Client: The target is a BclA C-terminal domain-containing protein from Clostridium.

Target sequence: MSNEMCNECNHCITSREAELSSPQLQNVFAGNPLYLGLAIVGGQGPSIIYDVTGNLFLNRGLYLVSYSTSAVWTTTPYGTNEAIIGLTLNNVLLADSVSQVEIPPQTTDVGPVPFKLNLAKTILVRVTSNYSRLKLVNESNQVMGFVNTVLTLVKLD

Starting minibinder: MSDSEMEYIIDKYIDPFADEAQKNPDDEEVWNGLPAYGKFRQGRASPEDRERTRKLARRIIEFVERQQ

Computed backbone of the complex, before any changes:
Amino acid sequence: MSNEMCNECNHCITSREAELSSPQLQNVFAGNPLYLGLAIVGGQGPSIIYDVTGNLFLNRGLYLVSYSTSAVWTTTPYGTNEAIIGLTLNNVLLADSVSQVEIPPQTTDVGPVPFKLNLAKTILVRVTSNYSRLKLVNESNQVMGFVNTVLTLVKLD
Amino acid sequence: MSDSEMEYIIDKYIDPFADEAQKNPDDEEVWNGLPAYGKFRQGRASPEDRERTRKLARRIIEFVERQQ
Repeated sequence: MSNEMCNECNHCITSREAELSSPQLQNVFAGNPLYLGLAIVGGQGPSIIYDVTGNLFLNRGLYLVSYSTSAVWTTTPYGTNEAIIGLTLNNVLLADSVSQVEIPPQTTDVGPVPFKLNLAKTILVRVTSNYSRLKLVNESNQVMGFVNTVLTLVKLD
Repeated sequence: MSDSEMEYIIDKYIDPFADEAQKNPDDEEVWNGLPAYGKFRQGRASPEDRERTRKLARRIIEFVERQQ
């Protein structure tokens, strides 16, 4: 087995990965993407490009995507009693990516009720067009606070 | 164009611009600008990366002007 075989193995199993982390509190309007921070690992390779505003541009391929965040109380959280987060690909919600959790009722009489609730999901994402945009989005019907947001992805092919 | 102007233009319009630009995935000037912009925002841009970022910003300005 030659050194050339070792080089070929390096090129053919898994091509790209990225890990992004934003531990700080962010208040995210309904329908807006979460800020994913700076890439800790990868994210500027040929198949995965992070634009620093919340978009991951992905080339065609199959990706294993995992996210975790904690929904927290904001100053004016009026709406339904759910915190909902999901991934969008080219602004289309990926139904299998949705995570949701019930939050304590928020009323104007008592003021905001504190909470910190984890939302996480791991799914496979098939990207069929180069330069597709992946976002992690507040799918709640109200503004929501998020802390300790992490997203990882690995291109499997 | 100043660094802050490039950041403003790209950050504000990249989403609607990408929707239109994706129709031409072979447009290297546009798509080579994205990795360059990433390096620019991280303080790691070479002179070539800065020029590619500037070209991307100008393409976005042209797109915005066509929408008016």

Consultant: All the structures and changes in binding discussed here come from computation, not from measurement.

Client: What does Q22K do? The binder's Gln22, in helix 1, hydrogen-bonds to the backbone of target Asn130.

Consultant: Predicted affinity falls sharply, and the variant cannot be placed reliably on the target. Glutamine's neutral amide can both donate and accept hydrogen bonds. Lysine only donates, and its positive charge may be unwelcome near target Arg133.

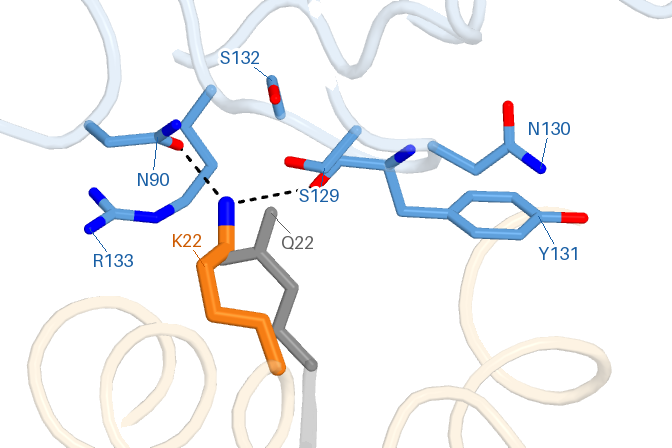
Q22K beside target Asn130 and Arg133, with the old side chain gray, the new one orange and target residues blue. Throughout, dashed lines are the polar contacts of just the one model drawn; the discussion ignores those that don't recur across predictions.

Client: What about Q22R with L34V? The binder's Leu34, in helix 2, rests against target Phe57.

Consultant: Again there is a large fall in predicted affinity, with no trustworthy binding geometry. Arginine may share lysine's difficulty, while the shorter valine may not reach Phe57, but this pair cannot separate the two.

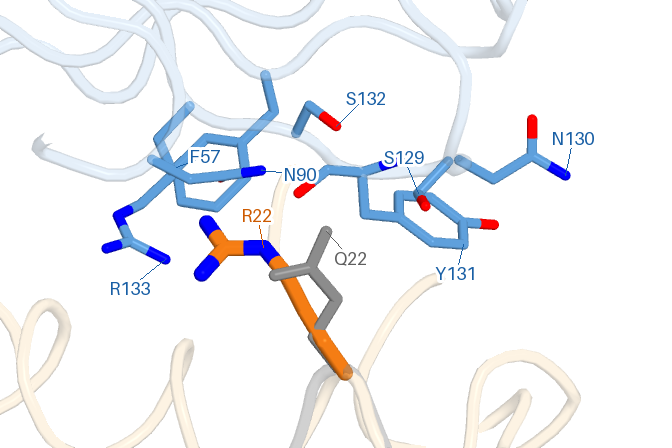
Q22R laid onto the earlier design's pose, near target Asn130, Tyr131 and Arg133.

Client: And P35A with R44N? The binder's Pro35, in helix 2, lies against target Ile49, and its loop residue Arg44 grazes target Gln44.

Consultant: Predicted affinity rises, making this variant the incumbent. Ala35 keeps the Ile49 contact, while Asn44 has no lasting partner. Helix 1 trades contacts: binder Ile14, Ala21 and Gln22 gain target Phe57, Tyr131 and Ser129 respectively, while binder Asp11 leaves Thr53 and Ala18 leaves Phe57. Alanine suits a helix better than proline and may let the binder settle, though either edit could be responsible.

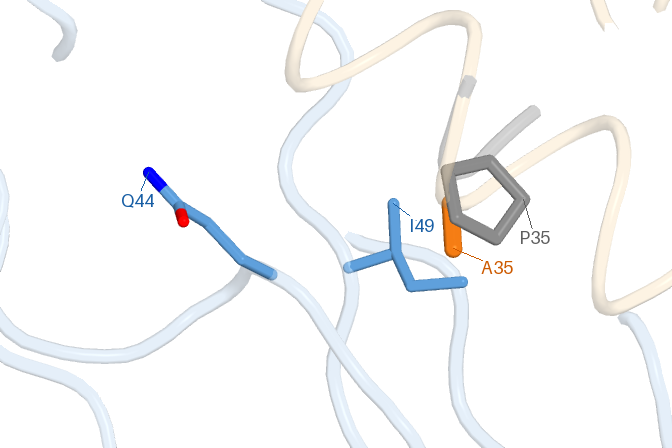
P35A with target Ile49 and Gln44.

Client: How does P25W fare? Pro25, in the loop between binder helices 1 and 2, leans on target Asn130, and its backbone hydrogen-bonds to Asn130 and Tyr131.

Consultant: It brings a steep fall in predicted affinity and leaves the binder's position uncertain. Proline probably holds the loop in shape for those bonds, whereas tryptophan frees the backbone and adds considerable bulk.

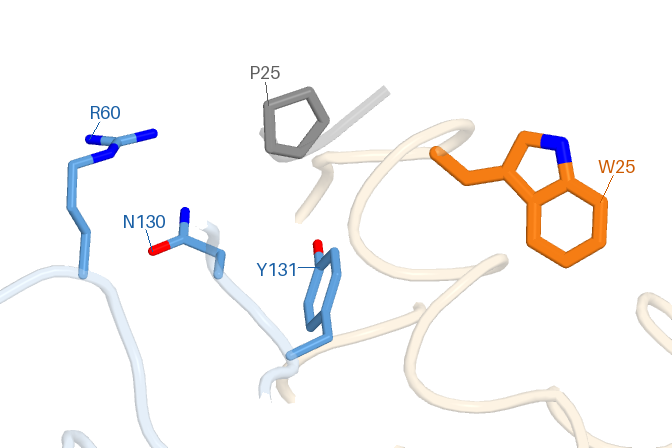
P25W laid onto the earlier design's pose, near target Arg60, Asn130 and Tyr131.

Client: Take I14G with G38A. The binder's Ile14, in helix 1, contacts target Phe57, and Gly38, in helix 2, skims target Tyr50, Asp51 and Val52.

Consultant: Predicted affinity falls. Gly14 loses Phe57, and Ala38 makes only glancing contacts. Binder Gln22 and Trp31 pick up contacts, but binder Gln42 loses its hydrogen bonds to target Gln44 and the Tyr50 backbone. Lost hydrophobic packing could explain it, as could a new methyl group nudging helix 2 away.

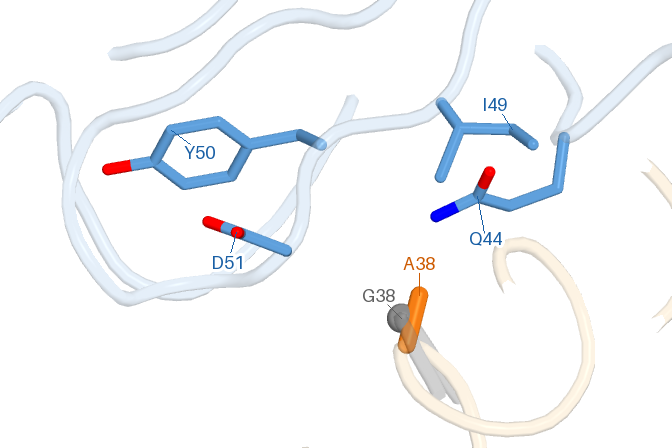
G38A facing target Gln44, Ile49, Tyr50 and Asp51.

Client: What happens with K39R? The binder's Lys39, in helix 2, only brushes target Gln44.

Consultant: Predicted affinity rises, and Arg39 is carried forward. It lies along Gln44 and hydrogen-bonds to that residue's backbone, although binder Gln22 and Pro25 lose some packing. Arginine's broad, flat tip is a good hydrogen-bond donor and seems to fit this target loop better than lysine's small amine.

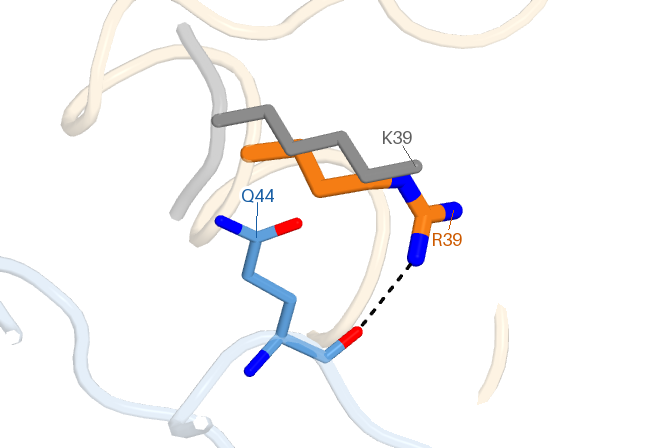
K39R next to target Gln44.

Client: And the reverse exchange, R41K? The binder's Arg41, in helix 2, lies across target Asp51 and Val52.

Consultant: Here predicted affinity falls a long way. Lys41 keeps only Val52, and binder Tyr37 also loses Asp51. Since the charge is unchanged, arginine's reach and shape are probably what count at this spot.

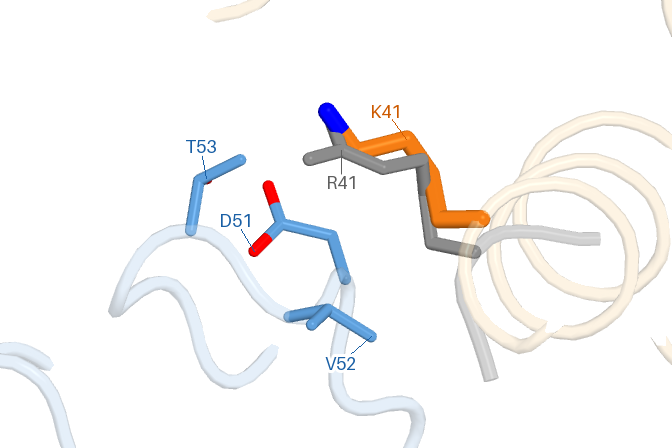
R41K with target Asp51, Val52 and Thr53.

Client: What of D11S? The binder's Asp11, in helix 1, sits close to target Asp51.

Consultant: With a rise in predicted affinity, this becomes the incumbent. Ser11 makes no stable target contact, so the likely benefit is relief from repulsion between negative charges. Binder Tyr37 also gains target Phe57, and binder Gln22 regains Ser129.

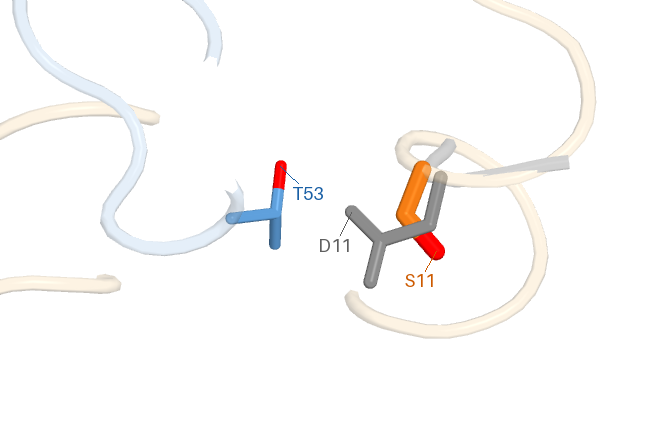
D11S near target Thr53.

Client: How about Y37F? The binder's Tyr37, in helix 2, presses against target Asp51 and Phe57.

Consultant: Predicted affinity falls heavily. Phe37 keeps Asp51 but loses Phe57. Binder Leu34 gains target Ile49, yet binder Arg41 leaves Asp51 and binder Gln42 loses its bonds to the target's Gly43 and Tyr50 backbones. Only a hydroxyl is removed, so it may help position helix 2, although it shows no hydrogen bond of its own to the target.

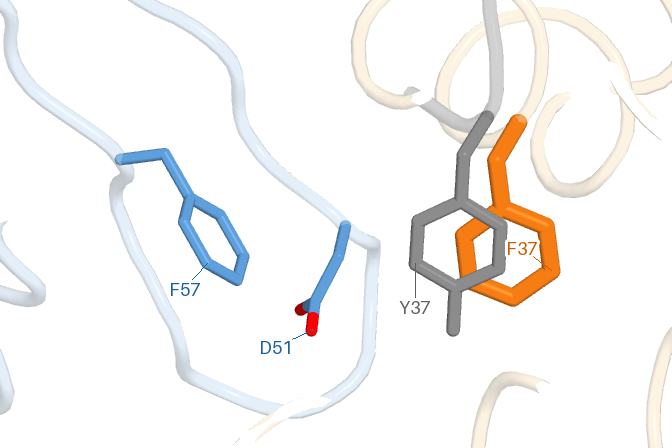
Y37F beside target Asp51 and Phe57.

Client: What does D27E do? The backbone of the binder's loop residue Asp27 hydrogen-bonds to target Tyr131.

Consultant: The fall in predicted affinity is large. Glu27 keeps both the bond and the charge, so the contacts do not explain it. Aspartate's short side chain often stabilizes turns and helix starts, and it may do so here.

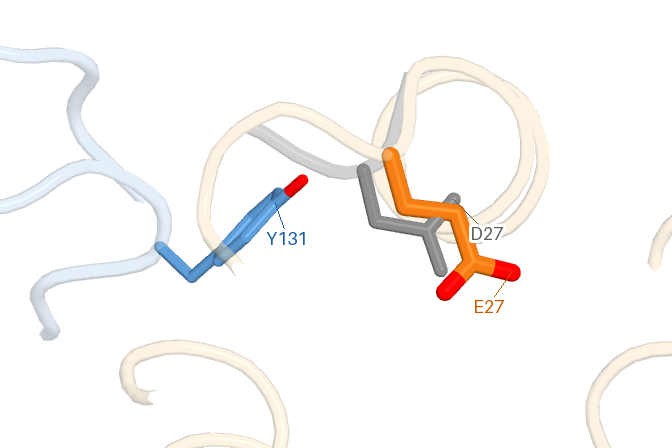
D27E with target Tyr131.

Client: And D27Y, at that same position bonded to target Tyr131?

Consultant: Predicted affinity falls steeply, and no dependable complex emerges. That both a longer acid and an aromatic ring fare poorly suggests the binder's loop relies on aspartate's particular geometry.

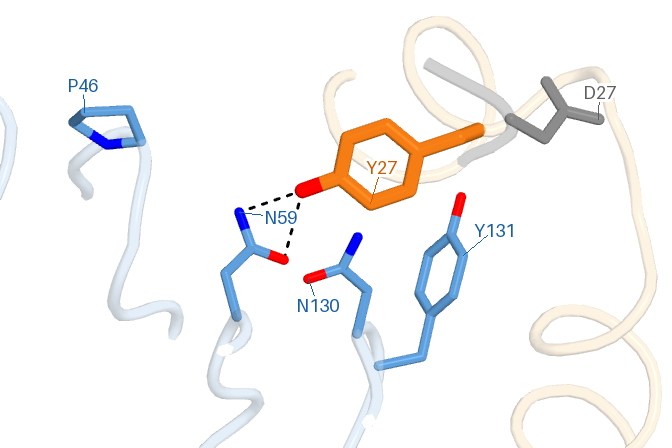
D27Y near target Pro46, Asn59, Asn130 and Tyr131.

Client: Consider W31T. The binder's Trp31, in helix 2, hydrogen-bonds to the backbone of target Pro46 and nestles among Pro46, Ser47, Ile49, Phe57, Leu58, Asn59 and Tyr131.

Consultant: Predicted affinity falls far below the incumbent's. Thr31 merely grazes target Ile49 and Tyr131, and binder Tyr37 and Gln42 also lose contacts. Tryptophan combines a broad hydrophobic face with a hydrogen-bond donor, and threonine is presumably too small to fill its place.

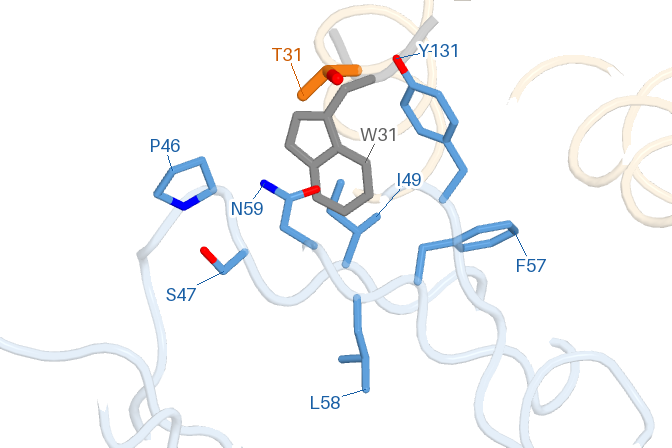
W31T among target Pro46, Ile49, Phe57, Asn59 and Tyr131.

Client: What about E7L? The binder's Glu7, in helix 1, has no consistent contact with the target.

Consultant: Predicted affinity rises, so Leu7 joins the incumbent. It has no steady target partner either, but binder Arg41 now reaches target Thr53. The effect is probably indirect, perhaps through steadier helix packing or reduced negative charge; the contacts do not settle which.

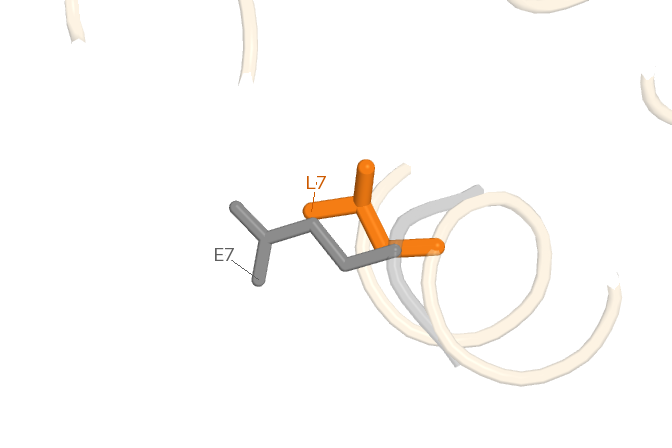
E7L, with no target residue close enough to be drawn.

Client: And V30A? The binder's Val30, in helix 2, sits against target Tyr131.

Consultant: There is a large fall in predicted affinity. Ala30 still touches Tyr131, but the hydrogen bonds to that residue rearrange, with binder Gln22 and Trp31 gaining them and Pro25 losing its own. Binder Asp15 also loses target Asn91, and binder Tyr37 loses Phe57. Valine's extra bulk may keep the binder properly seated around the tyrosine ring.

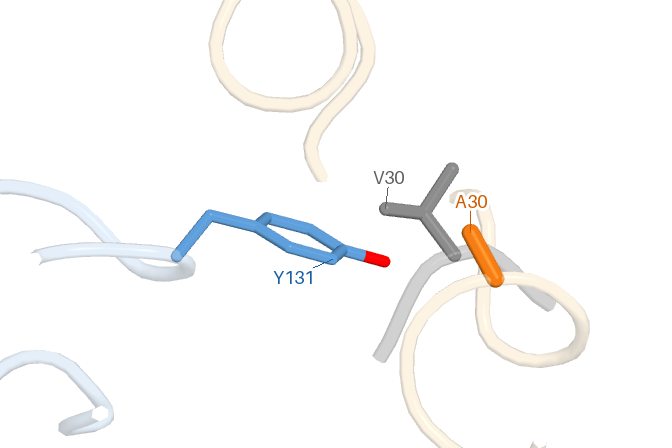
V30A against target Tyr131.

Client: How does D15I fare? The binder's Asp15, in helix 1, forms salt bridges with target Arg133 and Lys135, a hydrogen bond to Asn91, and another through its own backbone to Arg133.

Consultant: Predicted affinity falls drastically, and the model finds no convincing placement. Isoleucine cannot replace the carboxylate's interactions, so it probably leaves this positive patch without a key partner.

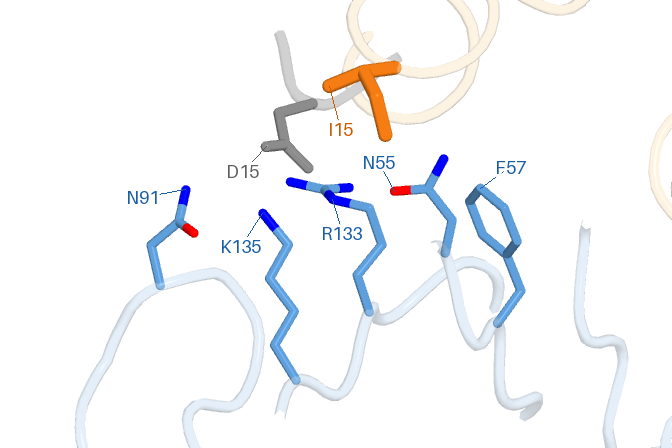
D15I facing target Asn91, Arg133 and Lys135.

Client: What of A18I with D19L? Both are in binder helix 1, where Ala18 touches target Arg133 and Asp19 forms a salt bridge with it.

Consultant: Together they make predicted affinity fall sharply. Ile18 contacts target Tyr131 instead, and Leu19 finds no regular partner. Binder Asp15 loses its bridge to Lys135, and binder Gln22 its bond to Ser132. The missing charge, crowding by isoleucine, or both may be at fault.

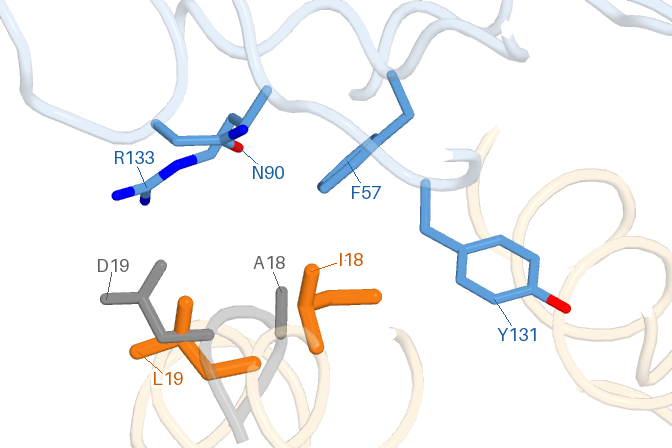
A18I and D19L near target Phe57, Tyr131 and Arg133.

Client: And D19G with N44K? Binder Asp19 pairs with target Arg133, while the binder's loop residue Asn44 lightly touches target Gln44.

Consultant: Predicted affinity again falls by a wide margin. Gly19 hardly reaches Arg133, Lys44 stays peripheral, and binder Tyr37, Arg41 and Gln42 each lose some packing. The lost salt bridge is a plausible cause, shared with the previous variant, though neither isolates it and glycine may also loosen the helix.

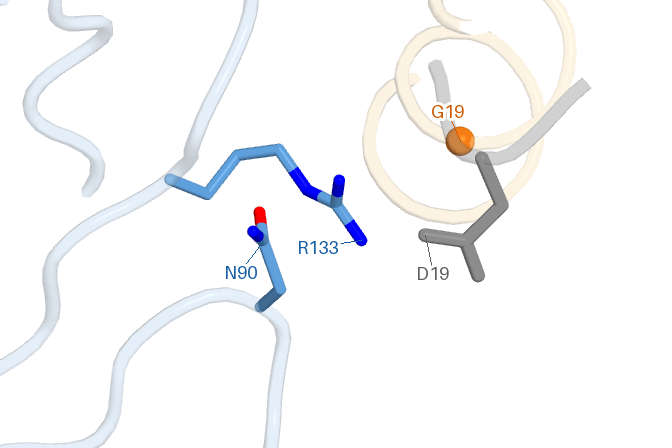
D19G with target Asn90 and Arg133.

Client: What happens with N24V and L34R? The binder's loop residue Asn24 skims target Tyr131, and its Leu34 rests on Phe57 and Tyr131.

Consultant: A large fall in predicted affinity follows, with no well-defined binding position. Arg34 would put a charge on an aromatic patch near target Arg133, while valine may disturb the binder's loop. Either could be the cause.

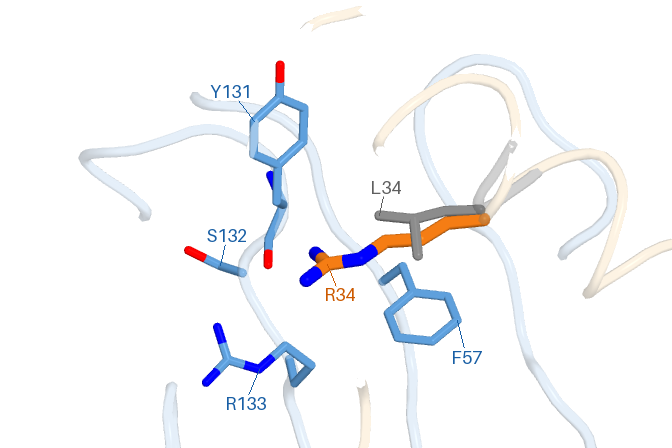
L34R laid onto the earlier design's pose, near target Phe57, Tyr131 and Arg133.

Client: And L34I with R39W? Binder Leu34 contacts target Phe57 and Tyr131, and binder Arg39 lies along target Gln44, bonded to its backbone.

Consultant: Predicted affinity falls greatly. Ile34 keeps Phe57 but exchanges Tyr131 for Ile49. Trp39 touches target Gln44 and His11 without the backbone bond. Binder Asn44 and Asp49 gain hydrogen bonds to His11, while binder Tyr37, Arg41 and Gln42 lose packing. The new contacts apparently do not make up for the old, though the edits' separate effects are unknown.

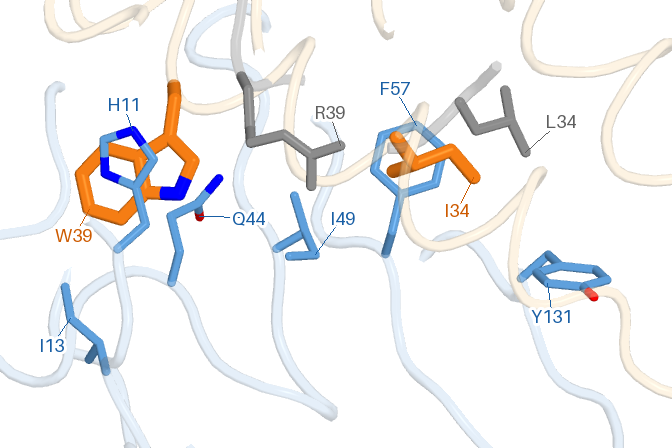
L34I and R39W with target His11, Gln44, Ile49, Phe57 and Tyr131.

Client: Which design comes out best overall?

Consultant: The incumbent carrying E7L, D11S, P35A, K39R and R44N. Its interface is modelled with confidence, and its predicted affinity is far above that of the start.

Final sequence: MSDSEMLYIISKYIDPFADEAQKNPDDEEVWNGLAAYGRFRQGNASPEDRERTRKLARRIIEFVERQQ

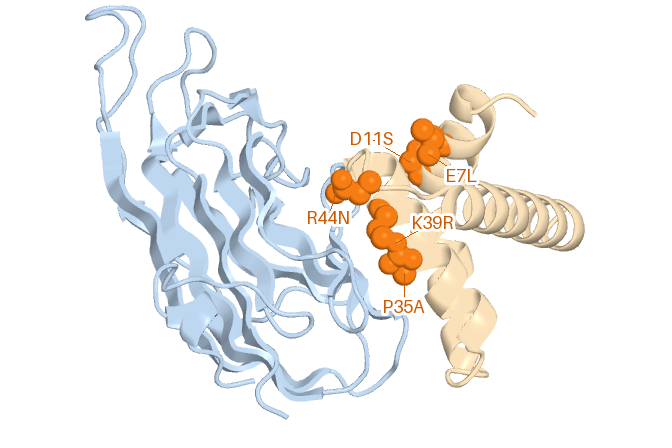
The final complex, with the target pale blue, the binder pale orange and the side chains that differ from the start as orange spheres.

Client: So what does this target want from a binder?

Consultant: The predictions favor close hydrophobic packing over target Ile49, Phe57 and Tyr131. The binder's Trp31 is central, supported by Val30 and Tyr37, and probably by Leu34 and Ile14, which change only alongside other edits. Small Ala35 suffices against Ile49.

Around that core, they favor acidic side chains at binder position 15, and probably 19, facing the positive patch of target Arg133 and Lys135. Neutral Gln22 suits the target loop around Asn130, with binder Pro25 and Asp27 apparently shaping the backbone that bonds there. On the other side, binder Arg39 serves target Gln44, Arg41 covers Asp51 to Thr53, and Gln42, itself never edited, bonds to the target backbone. Leucine is preferred to glutamate at binder position 7, away from the interface.

The predictions argue against an acid at binder position 11 near target Asp51, a positive charge at 22, shrinking the core side chains, or altering loop positions 25 and 27. Even mild exchanges such as D27E, Y37F and R41K are predicted to cost a great deal, so shape appears to matter here as much as chemical class.